# Mutating a minibinder against a RelE/ParE family toxin

The target is a type II toxin-antitoxin system RelE/ParE family toxin from Brevundimonas.

Target sequence: MNIVSIKNKAVQALFDGADPAKVKGLAPAVAKKIHQQMSFLEAADTIKKVADSFANWKVHELTPRYPGKWSLTVTGNWRLTFYLDKATGEITDMDYEDYH

Starting minibinder sequence: QSKLSEKQLAKVLAFMVENFSFAIARELRRMLKKYQDSGDMSRLIEQIRKKFGHKGDEHLEKLIRMIKKMMEENEDEDED

A model of the two together, with the target as the first chain:
């Protein structure tokens, strides 16, 4: 799949090549996890392949409230979220959100 | 036919995630996909060295050796 746009400034910095240990607003372990998640999202052809490969990421669509929006568990209540166009494989509006 | 298996690709991707920044790993993944789809993995190694090889990066050389070894293993299996 292909990451096209990112809403979160720290996630954008990682995407642009920042050292995970030096990203403001993210603990190094969290930044490393997000880096891994972004890498495998781009490597995989489908979201199902990511879900099947990483059961502990609890990959799921946020239906019915947010159709097309997907969530991965990063740490605790924090999630990596994004919209996915399944026809194009394009990932948009990637964000790092606290779900209490 | 010079293509990596799905298991070999997973190992290469895991190495890229562990040893490079996201930006560099992204370029390497896109190059990997391009030459995997065309079946021309020898050109992949040449292009990696051309683009990144001027600094003697030990992680980059380890990546190249990993890919070469996988290609050699596949050729031995296909010679029959």
């Amino acid at each position: 799949m292909n990451i096209v746009s990112i809403k979160n400034k720290a996630v954008q910095a990682l995407f642009d090549g920042a050292d995970p240990a030096k990203v403001k607003g993210l603990a190094p372990a969290v930044a490393k996890k997000i880096h891994q998640q972004m890498s495998f999202l781009e490597a995989a052809d489908t979201i199902k392949k990511v879900a099947d490969s990483f059961a502990n990421w609890k990959v799921h669509e946020l239906t019915p409230r947010y159709p097309g929006k997907w969530s991965l568990t990063v740490t605790g209540n924090w999630r990596l979220t994004f919209y996915l166009d399944k026809a194009t494989g394009e990932i948009t509006d990637m964000d790092y959100e606290d779900y209490h | 036919q010079s293509k990596l298996s799905e298991k070999q690709l997973a190992k290469v991707l895991a190495f890229m995630v562990e040893n490079f920044s996201f930006a560099i790993a992204r370029e390497l993944r896109r190059m990997l996909k391009k030459y995997q789809d065309s079946g021309d993995m020898s050109r992949l190694i040449e292009q990696i060295r051309k683009k990144f090889g001027h600094k003697g990066d030990e992680h980059l050389e380890k990546l190249i050796r990993m890919i070469k070894k996988m290609m050699e293993e596949n050729e031995d299996e296909d010679e029959d």

All structures here are computed, and each verdict on binding is a prediction from a modeled interface, not a measurement.

## Round 1

Should Phe22Leu/Arg26Val be considered a predicted gain-of-binding variant of the starting binder?

Result: No, it is predicted to lose binding, so the starting design remains the baseline. On binder helix 2, Phe22 nestles among target Phe15, His35, Met38 and Ser39. Binder Arg26 touches target Phe15, forms a salt bridge with Glu42, and hydrogen-bonds to Asn2 and the Ile3 backbone. The variant cannot be placed reliably, perhaps because it gives up both a ring and a charge.

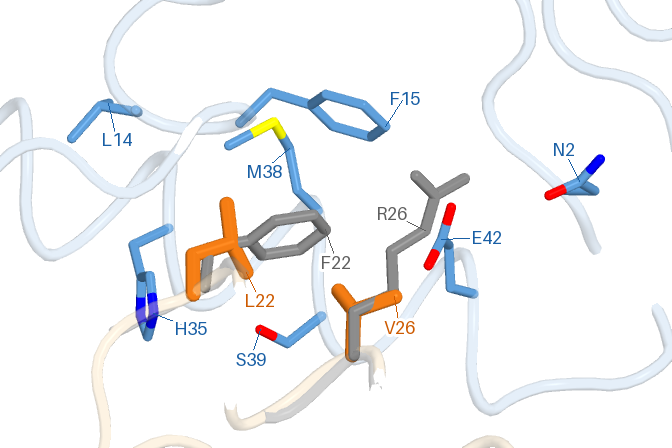
Phe22Leu/Arg26Val laid onto the earlier pose, with old side chains gray, new ones orange, and target residues, including Phe15, His35 and Glu42, blue. Dashes in these pictures mark polar contacts in a single prediction; the text counts only contacts that most of the models share.

## Round 2

Would you keep the Asp78Met variant or drop it?

Result: Either way, predicted binding hardly shifts, and the baseline stays. Position 78 lies on binder helix 4, where neither aspartate nor methionine makes lasting contact with the target, which probably explains the indifference.

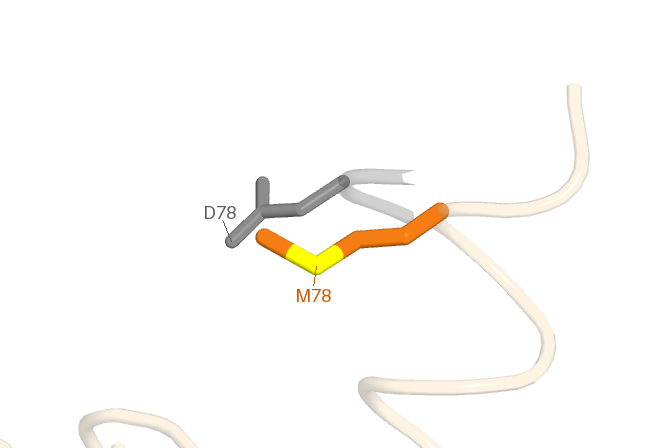
Asp78Met, with no target residue near enough to draw.

## Round 3

Does Phe22Pro/Arg29Ile represent an improvement in predicted binding?

Result: No, it is a predicted regression and is set aside. Binder helix 2 loses the Phe22 ring along with Arg29, which rests on target Ser39 and pairs with Glu42. No dependable bound structure emerges. Removing both sets of contacts may be too costly in this background, though neither mutation is tested alone.

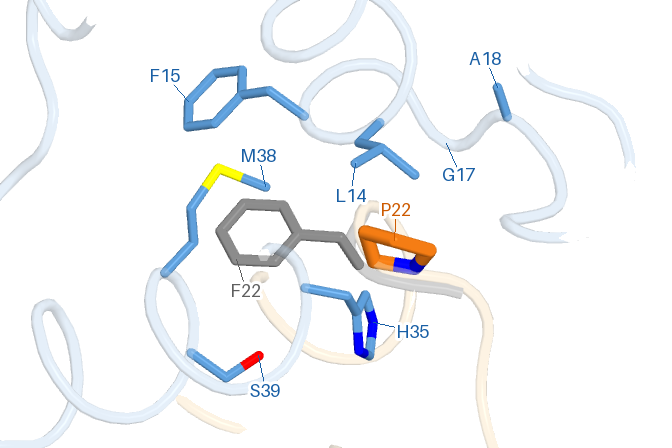
Phe22Pro laid onto the earlier pose, near target Phe15, His35, Met38 and Ser39.

## Round 4

Compare Ala10Phe with the baseline: which is predicted to bind more tightly?

Result: The Ala10Phe variant, by a large predicted margin, and it becomes the baseline. On binder helix 1, Ala10 makes no consistent contact, whereas phenylalanine reaches target Phe40 and Phe54. Binder Leu13 also gains contact with target Phe40, and binder Val17 with target His35. The ring likely covers an aromatic patch that a methyl group cannot reach, burying more nonpolar surface.

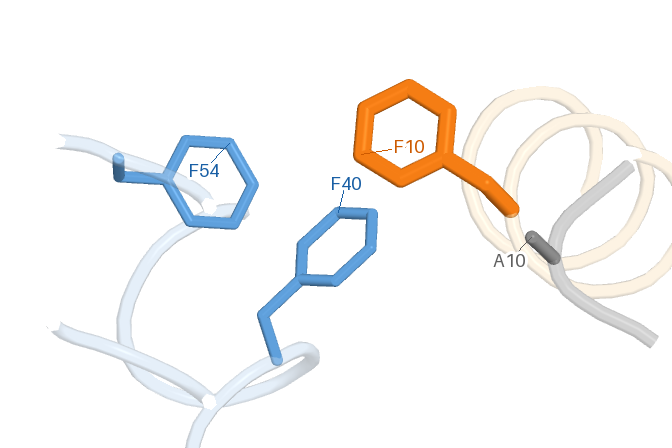
Ala10Phe beside target Phe40 and Phe54.

## Round 5

Can Glu6Asp/Phe10Trp/Phe22Leu/Lys33Asn be expected to out-bind the baseline?

Result: No, it is predicted to fall far short and is discarded. In the baseline, binder Glu6 and Lys33 form salt bridges with target Lys49 and Asp45, respectively, while binder Phe10 and Phe22 supply aromatic packing. The variant disturbs all four and has no trustworthy pose. Tryptophan could crowd its site and the shorter residues could miss their partners, but these effects cannot be separated.

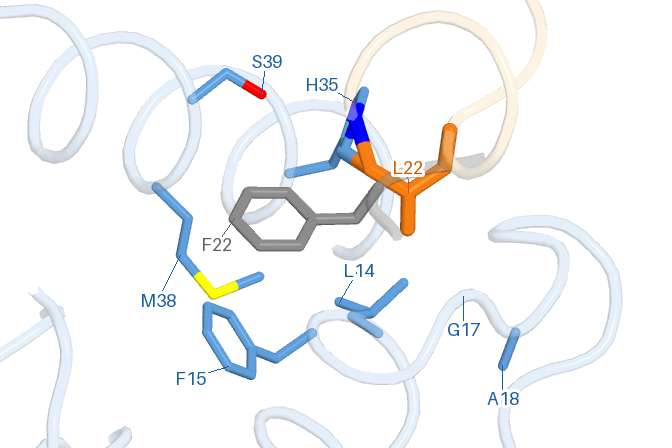
Phe22Leu with target Phe15, His35, Met38 and Ser39.

## Round 6

Is Val17Leu predicted to bind less well than the baseline?

Result: Yes, far less well in the model, so valine stays. Val17, on binder helix 1, lies against target His35 and Gln36. Leucine is similarly hydrophobic but longer, and may not fit with the current neighbors. Its placement is too uncertain for contacts to confirm this.

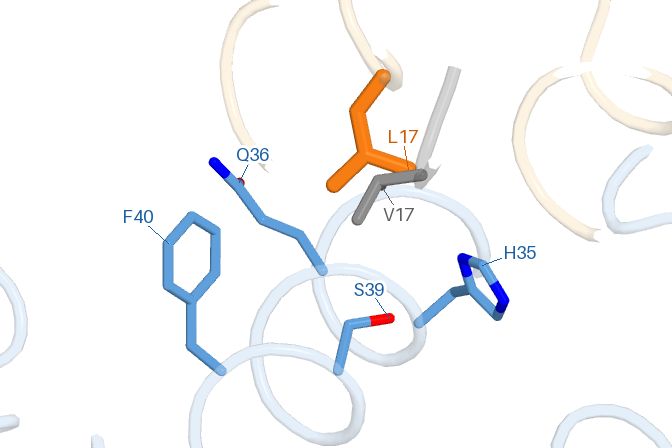
Val17Leu near target His35, Gln36, Ser39 and Phe40.

## Round 7

Should Glu6Thr/Arg29Ile be considered a predicted gain-of-binding variant?

Result: Yes, it is predicted to gain binding, and both mutations join the baseline. Binder Thr6 gives up the salt bridge to target Lys49. Binder Ile29 sacrifices arginine's bridge to target Glu42 and hydrogen bond to Ser39, but sits against Ser39 and Ala43. Binder Lys33 also picks up target Ala43 and a hydrogen bond to the Glu42 backbone.

Exposed salt bridges compete with water, so added packing plausibly outweighs their loss. Arg29Ile also appears in round 3, showing that a losing pair need not condemn each member.

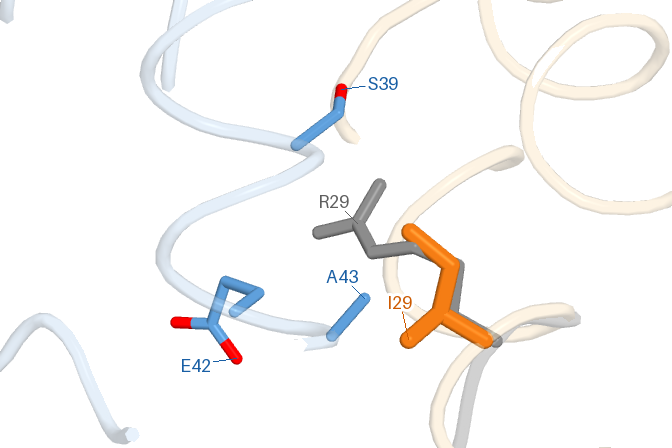
Arg29Ile beside target Ser39, Glu42 and Ala43.

## Round 8

Would you keep the Arg26Ser/Ile29Tyr variant or drop it?

Result: Drop it; predicted binding suffers greatly. On binder helix 2, Arg26 lies along target Phe15 and Glu42, and Ile29 covers target Ser39 and Ala43. The variant finds no convincing bound arrangement. Serine may be too short for the first site, tyrosine too bulky for the second, or both.

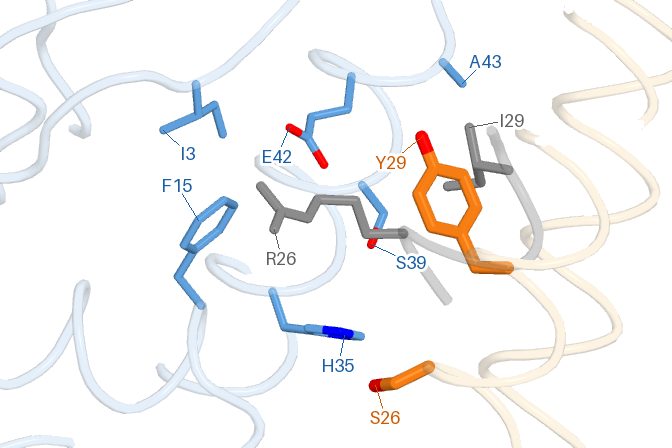
Arg26Ser and Ile29Tyr with target Phe15, Ser39, Glu42 and Ala43.

## Round 9

Does Glu18Leu/Lys33Glu represent an improvement in predicted binding?

Result: No, it is a large predicted regression, and the baseline stands. Glu18 on binder helix 1 only grazes target Lys32. Lys33 on binder helix 2 does more, engaging target Ala43, the Glu42 backbone and the charge of Asp45. A glutamate there could repel these acidic residues, but with two mutations and no reliable pose, that remains an inference.

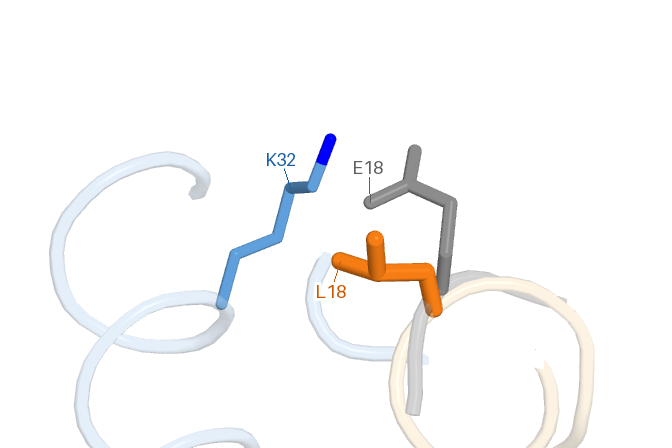
Glu18Leu laid onto the earlier pose, near target Lys32.

## Round 10

Compare Arg26Ile/Lys33Asn with the baseline: which is predicted to bind more tightly?

Result: The baseline, by a wide computed margin, so it is retained. The mutations remove two long, positive side chains from binder helix 2, next to target Glu42 and Asp45. The variant's contacts are unresolved, but a poorer match to this acidic surface is a reasonable explanation.

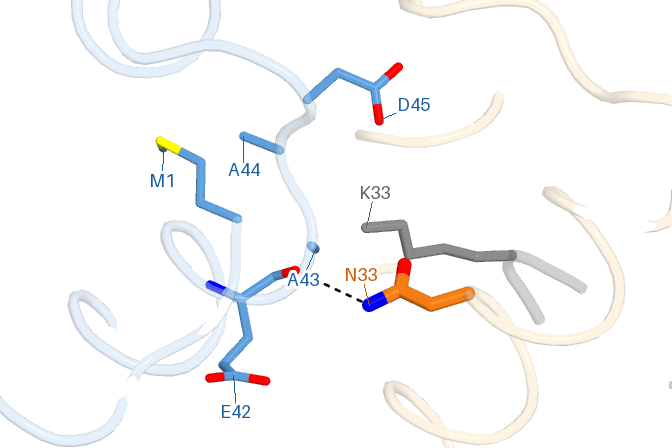
Lys33Asn near target Met1, Glu42, Ala43 and Asp45.

## Round 11

Can Leu13Asn/Arg26Gln be expected to out-bind the baseline?

Result: No, predicted binding falls far short, and neither mutation is kept. Leu13 on binder helix 1 covers target Phe40 and Ala43, whose side chains offer asparagine no good hydrogen-bond partner. Glutamine at binder position 26 also removes a positive charge near target Glu42. Either could hurt, and the model gives no settled complex to distinguish them.

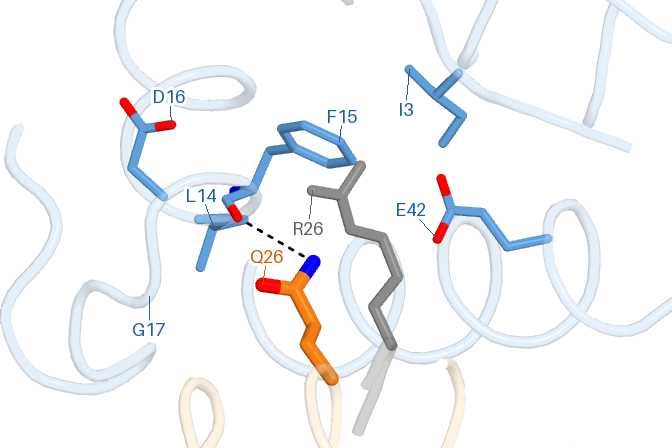
Arg26Gln with target Phe15, Asp16 and Glu42.

## Round 12

Is Leu13Phe predicted to bind less well than the baseline?

Result: Yes, predicted binding is much weaker, and leucine stays. Both side chains at binder position 13 touch target Phe40 and Ala43, so the contacts do not explain the loss. A large, rigid ring may simply fit this spot poorly, even though it suits binder position 10 one helical turn away.

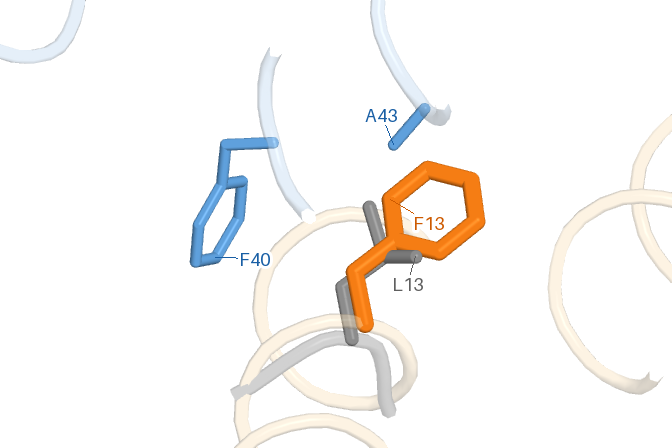
Leu13Phe against target Phe40 and Ala43.

## Round 13

Should Phe22Trp be considered a predicted gain-of-binding variant?

Result: No, it shows a large predicted loss and is dropped. Binder Phe22 contacts target Phe15, His35, Met38, Ser39 and Glu42, with a backbone hydrogen bond to His35. With tryptophan, the binder adopts a different pose, and the new ring meets target loop residues Ala18, Asp19 and Pro20. This suggests that the indole is too big for the original site.

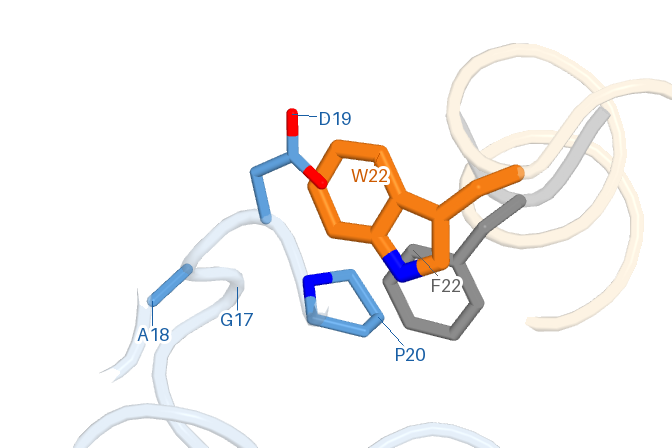
Phe22Trp with the old binder laid onto the new pose, near target Ala18, Asp19 and Pro20.

## Round 14

Would you keep the Leu13Val/Ala23Lys variant or drop it?

Result: Keep it; predicted binding improves, making this the baseline. Binder Val13 retains target Phe40 and Ala43 and adds Ser39. On binder helix 2, Ala23 only brushes target Phe15, Asp16 and Gly17, whereas lysine rests against Asp16.

Elsewhere, binder Phe10 trades target Phe54 for Ala44 and Ser53, and binder Ile29 gains target Glu42. Binder Val17 loses target Phe40, and binder Lys33 its bridge to target Asp45. A smaller residue may let helix 1 settle, and lysine may suit its acidic neighbor, but the credit cannot be divided.

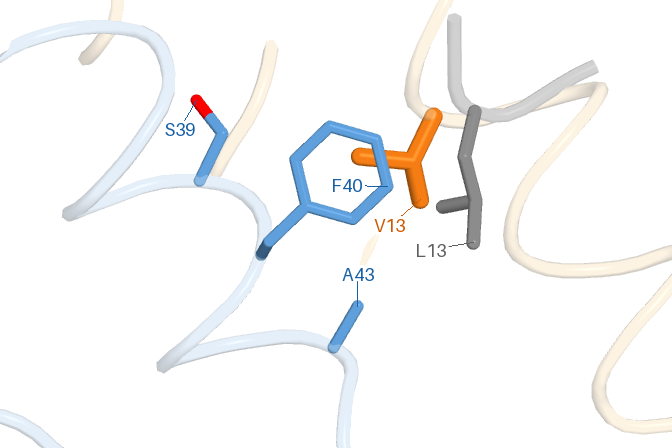
Leu13Val beside target Ser39, Phe40 and Ala43.

## Round 15

Does Met16Ala/Met41Leu represent an improvement in predicted binding?

Result: No, the prediction is a regression, so both methionines stay. These positions, on binder helices 1 and 3, have no persistent target contact before or after. Yet binder Arg26 loses its hydrogen bonds to target Asn2 and the Ile3 backbone, and its salt bridge to Glu42. The effect seems indirect, perhaps passing through the packing of the binder's own helices.

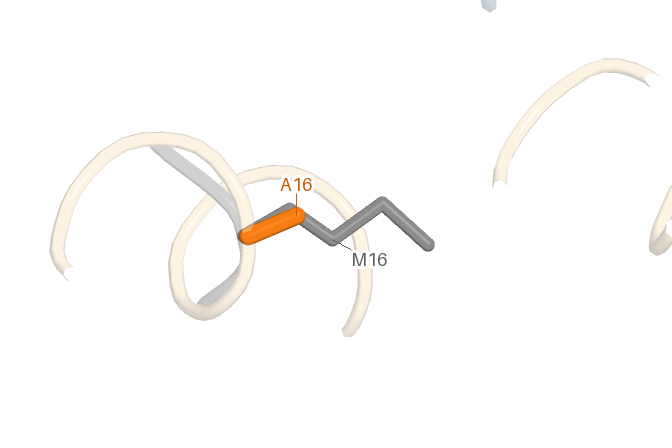
Met16Ala, with no target residue within drawing range.

## Round 16

Compare Phe20Tyr/Ser21Pro with the baseline: which is predicted to bind more tightly?

Result: Neither; they look equivalent in the model, and the baseline is unchanged. In this binder loop, position 20 keeps its backbone hydrogen bond to target His35, and position 21 still touches target Gly17. Binder Phe22 loses its packing against target His35. The loop's own contacts appear to tolerate these side-chain swaps.

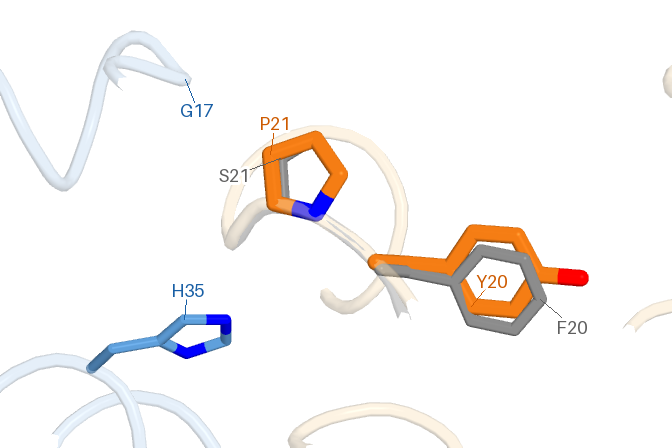
Phe20Tyr and Ser21Pro near target Gly17 and His35.

## Round 17

Can Val17Leu/Ser21Thr/Phe22Pro/Ala25Ile be expected to out-bind the baseline?

Result: Yes, it is predicted to, and all four mutations are carried forward. Binder Leu17 extends valine's contact with target Gln36 to Ser39 and Phe40. Binder Thr21 lets go of target Gly17, while binder Pro22 leaves the phenylalanine's site for target Gly17 and Pro20. On binder helix 2, where Ala25 only skims target Ser39, isoleucine reaches target His35.

Binder Thr6 also gains target Lys49, and binder Phe10 gains target Val50 and Phe54. In exchange, binder Phe20 and Arg26 lose hydrogen bonds to target His35 and Asn2, respectively, and binder Lys23 leaves target Asp16.

Val17Leu loses alone in round 6, and Phe22Pro belongs to a losing pair in round 3, so context appears to matter. Possibly Ile25 replaces some of the ring's packing while the rearrangement makes room for leucine.

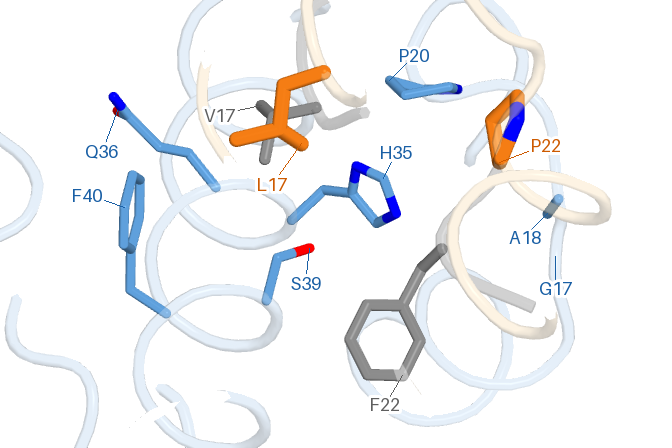
Phe22Pro and Val17Leu with target Gly17, Pro20, Gln36, Ser39 and Phe40.

## Round 18

Is Thr6Gln/Leu17Tyr/Lys23Thr/Ile29Thr predicted to bind less well than the baseline?

Result: Yes, far less well by prediction, and the baseline holds. Binder position 6 moves from target Lys49 to Asp45. Binder Tyr17 keeps target Gln36 but exchanges Ser39 and Phe40 for Lys32, hydrogen-bonding to its backbone, while binder Thr23 bonds to the target Gly17 backbone.

Binder Thr29 loses isoleucine's hold on target Ser39, Glu42 and Ala43. Binder Phe10 also loses target Val50, and binder Lys33 its hydrogen bond to target Met1. The new polar bonds apparently cannot repay the lost packing.

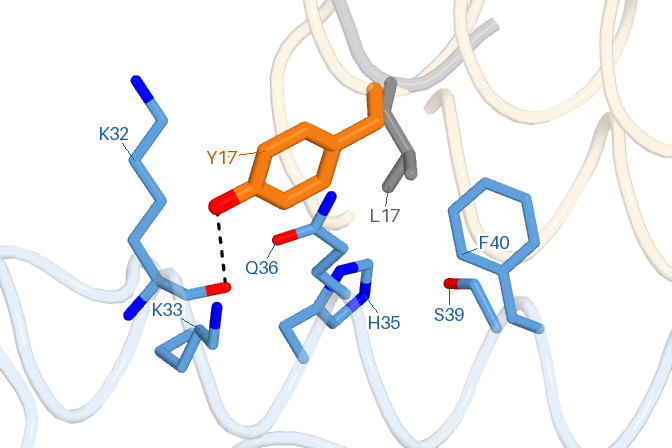
Leu17Tyr near target Lys32, Gln36, Ser39 and Phe40.

## Round 19

Should Ala14Leu/Arg26Gln be considered a predicted gain-of-binding variant?

Result: No, it is predicted to lose binding and is not kept. On binder helix 1, Leu14 turns a marginal contact with target Phe40 into a fuller one. Binder Gln26 preserves arginine's hydrogen bond to the target Phe15 backbone, but loses the packing against Phe15 and the salt bridge to Asp16. Those losses may outweigh the added contact, although leucine could also be at fault.

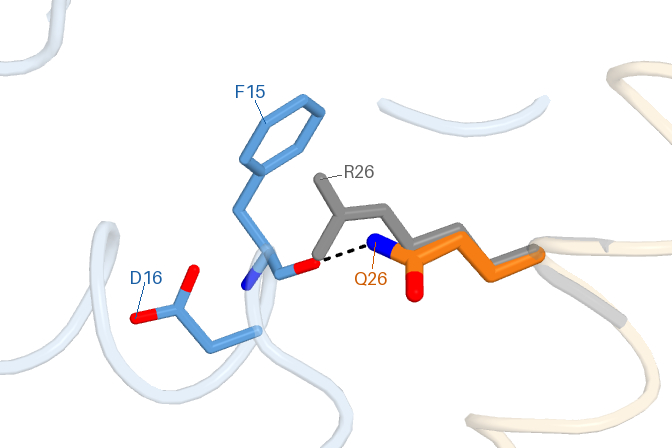
Arg26Gln beside target Phe15 and Asp16.

## What this target wants from a binder

The best design comes from round 17 and is predicted to bind far better than the start, with a confidently modeled interface. It carries Glu6Thr, Ala10Phe, Leu13Val, Val17Leu, Ser21Thr, Phe22Pro, Ala23Lys, Ala25Ile and Arg29Ile.

Final sequence: QSKLSTKQLFKVVAFMLENFTPKIIRELIRMLKKYQDSGDMSRLIEQIRKKFGHKGDEHLEKLIRMIKKMMEENEDEDED

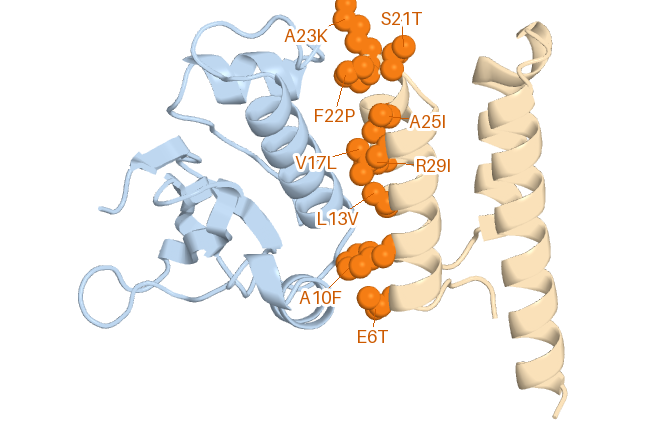
The final complex, with the target pale blue, the binder pale orange, and side chains that differ from the start as orange spheres.

On binder helix 1, the predictions favor hydrophobic residues sized to their sites. Phenylalanine at position 10 has the clearest support, and ends up among target Phe40, Ala44, Lys49, Val50, Ser53 and Phe54. A compact aliphatic residue at binder position 13 suits target Ser39 and Phe40. Leucine at 17 is favored only in the company of binder Thr21, Pro22 and Ile25, a combination that also covers target Gly17, Pro20 and His35.

On binder helix 2, they favor isoleucine at 29, against target Ser39, Glu42 and Ala43, flanked by long, positive side chains. Binder Arg26 engages target Phe15 and Asp16, and binder Lys33 reaches the target Met1 backbone. Every variant replacing either fares worse, though always with other mutations present.

The predictions argue against phenylalanine at binder position 13 and tryptophan at 22. Less directly, they discourage tyrosine or threonine at 29 and a negative charge at 33. They also favor keeping the binder's Met16 and Met41 pair, which may support the interface without being part of it.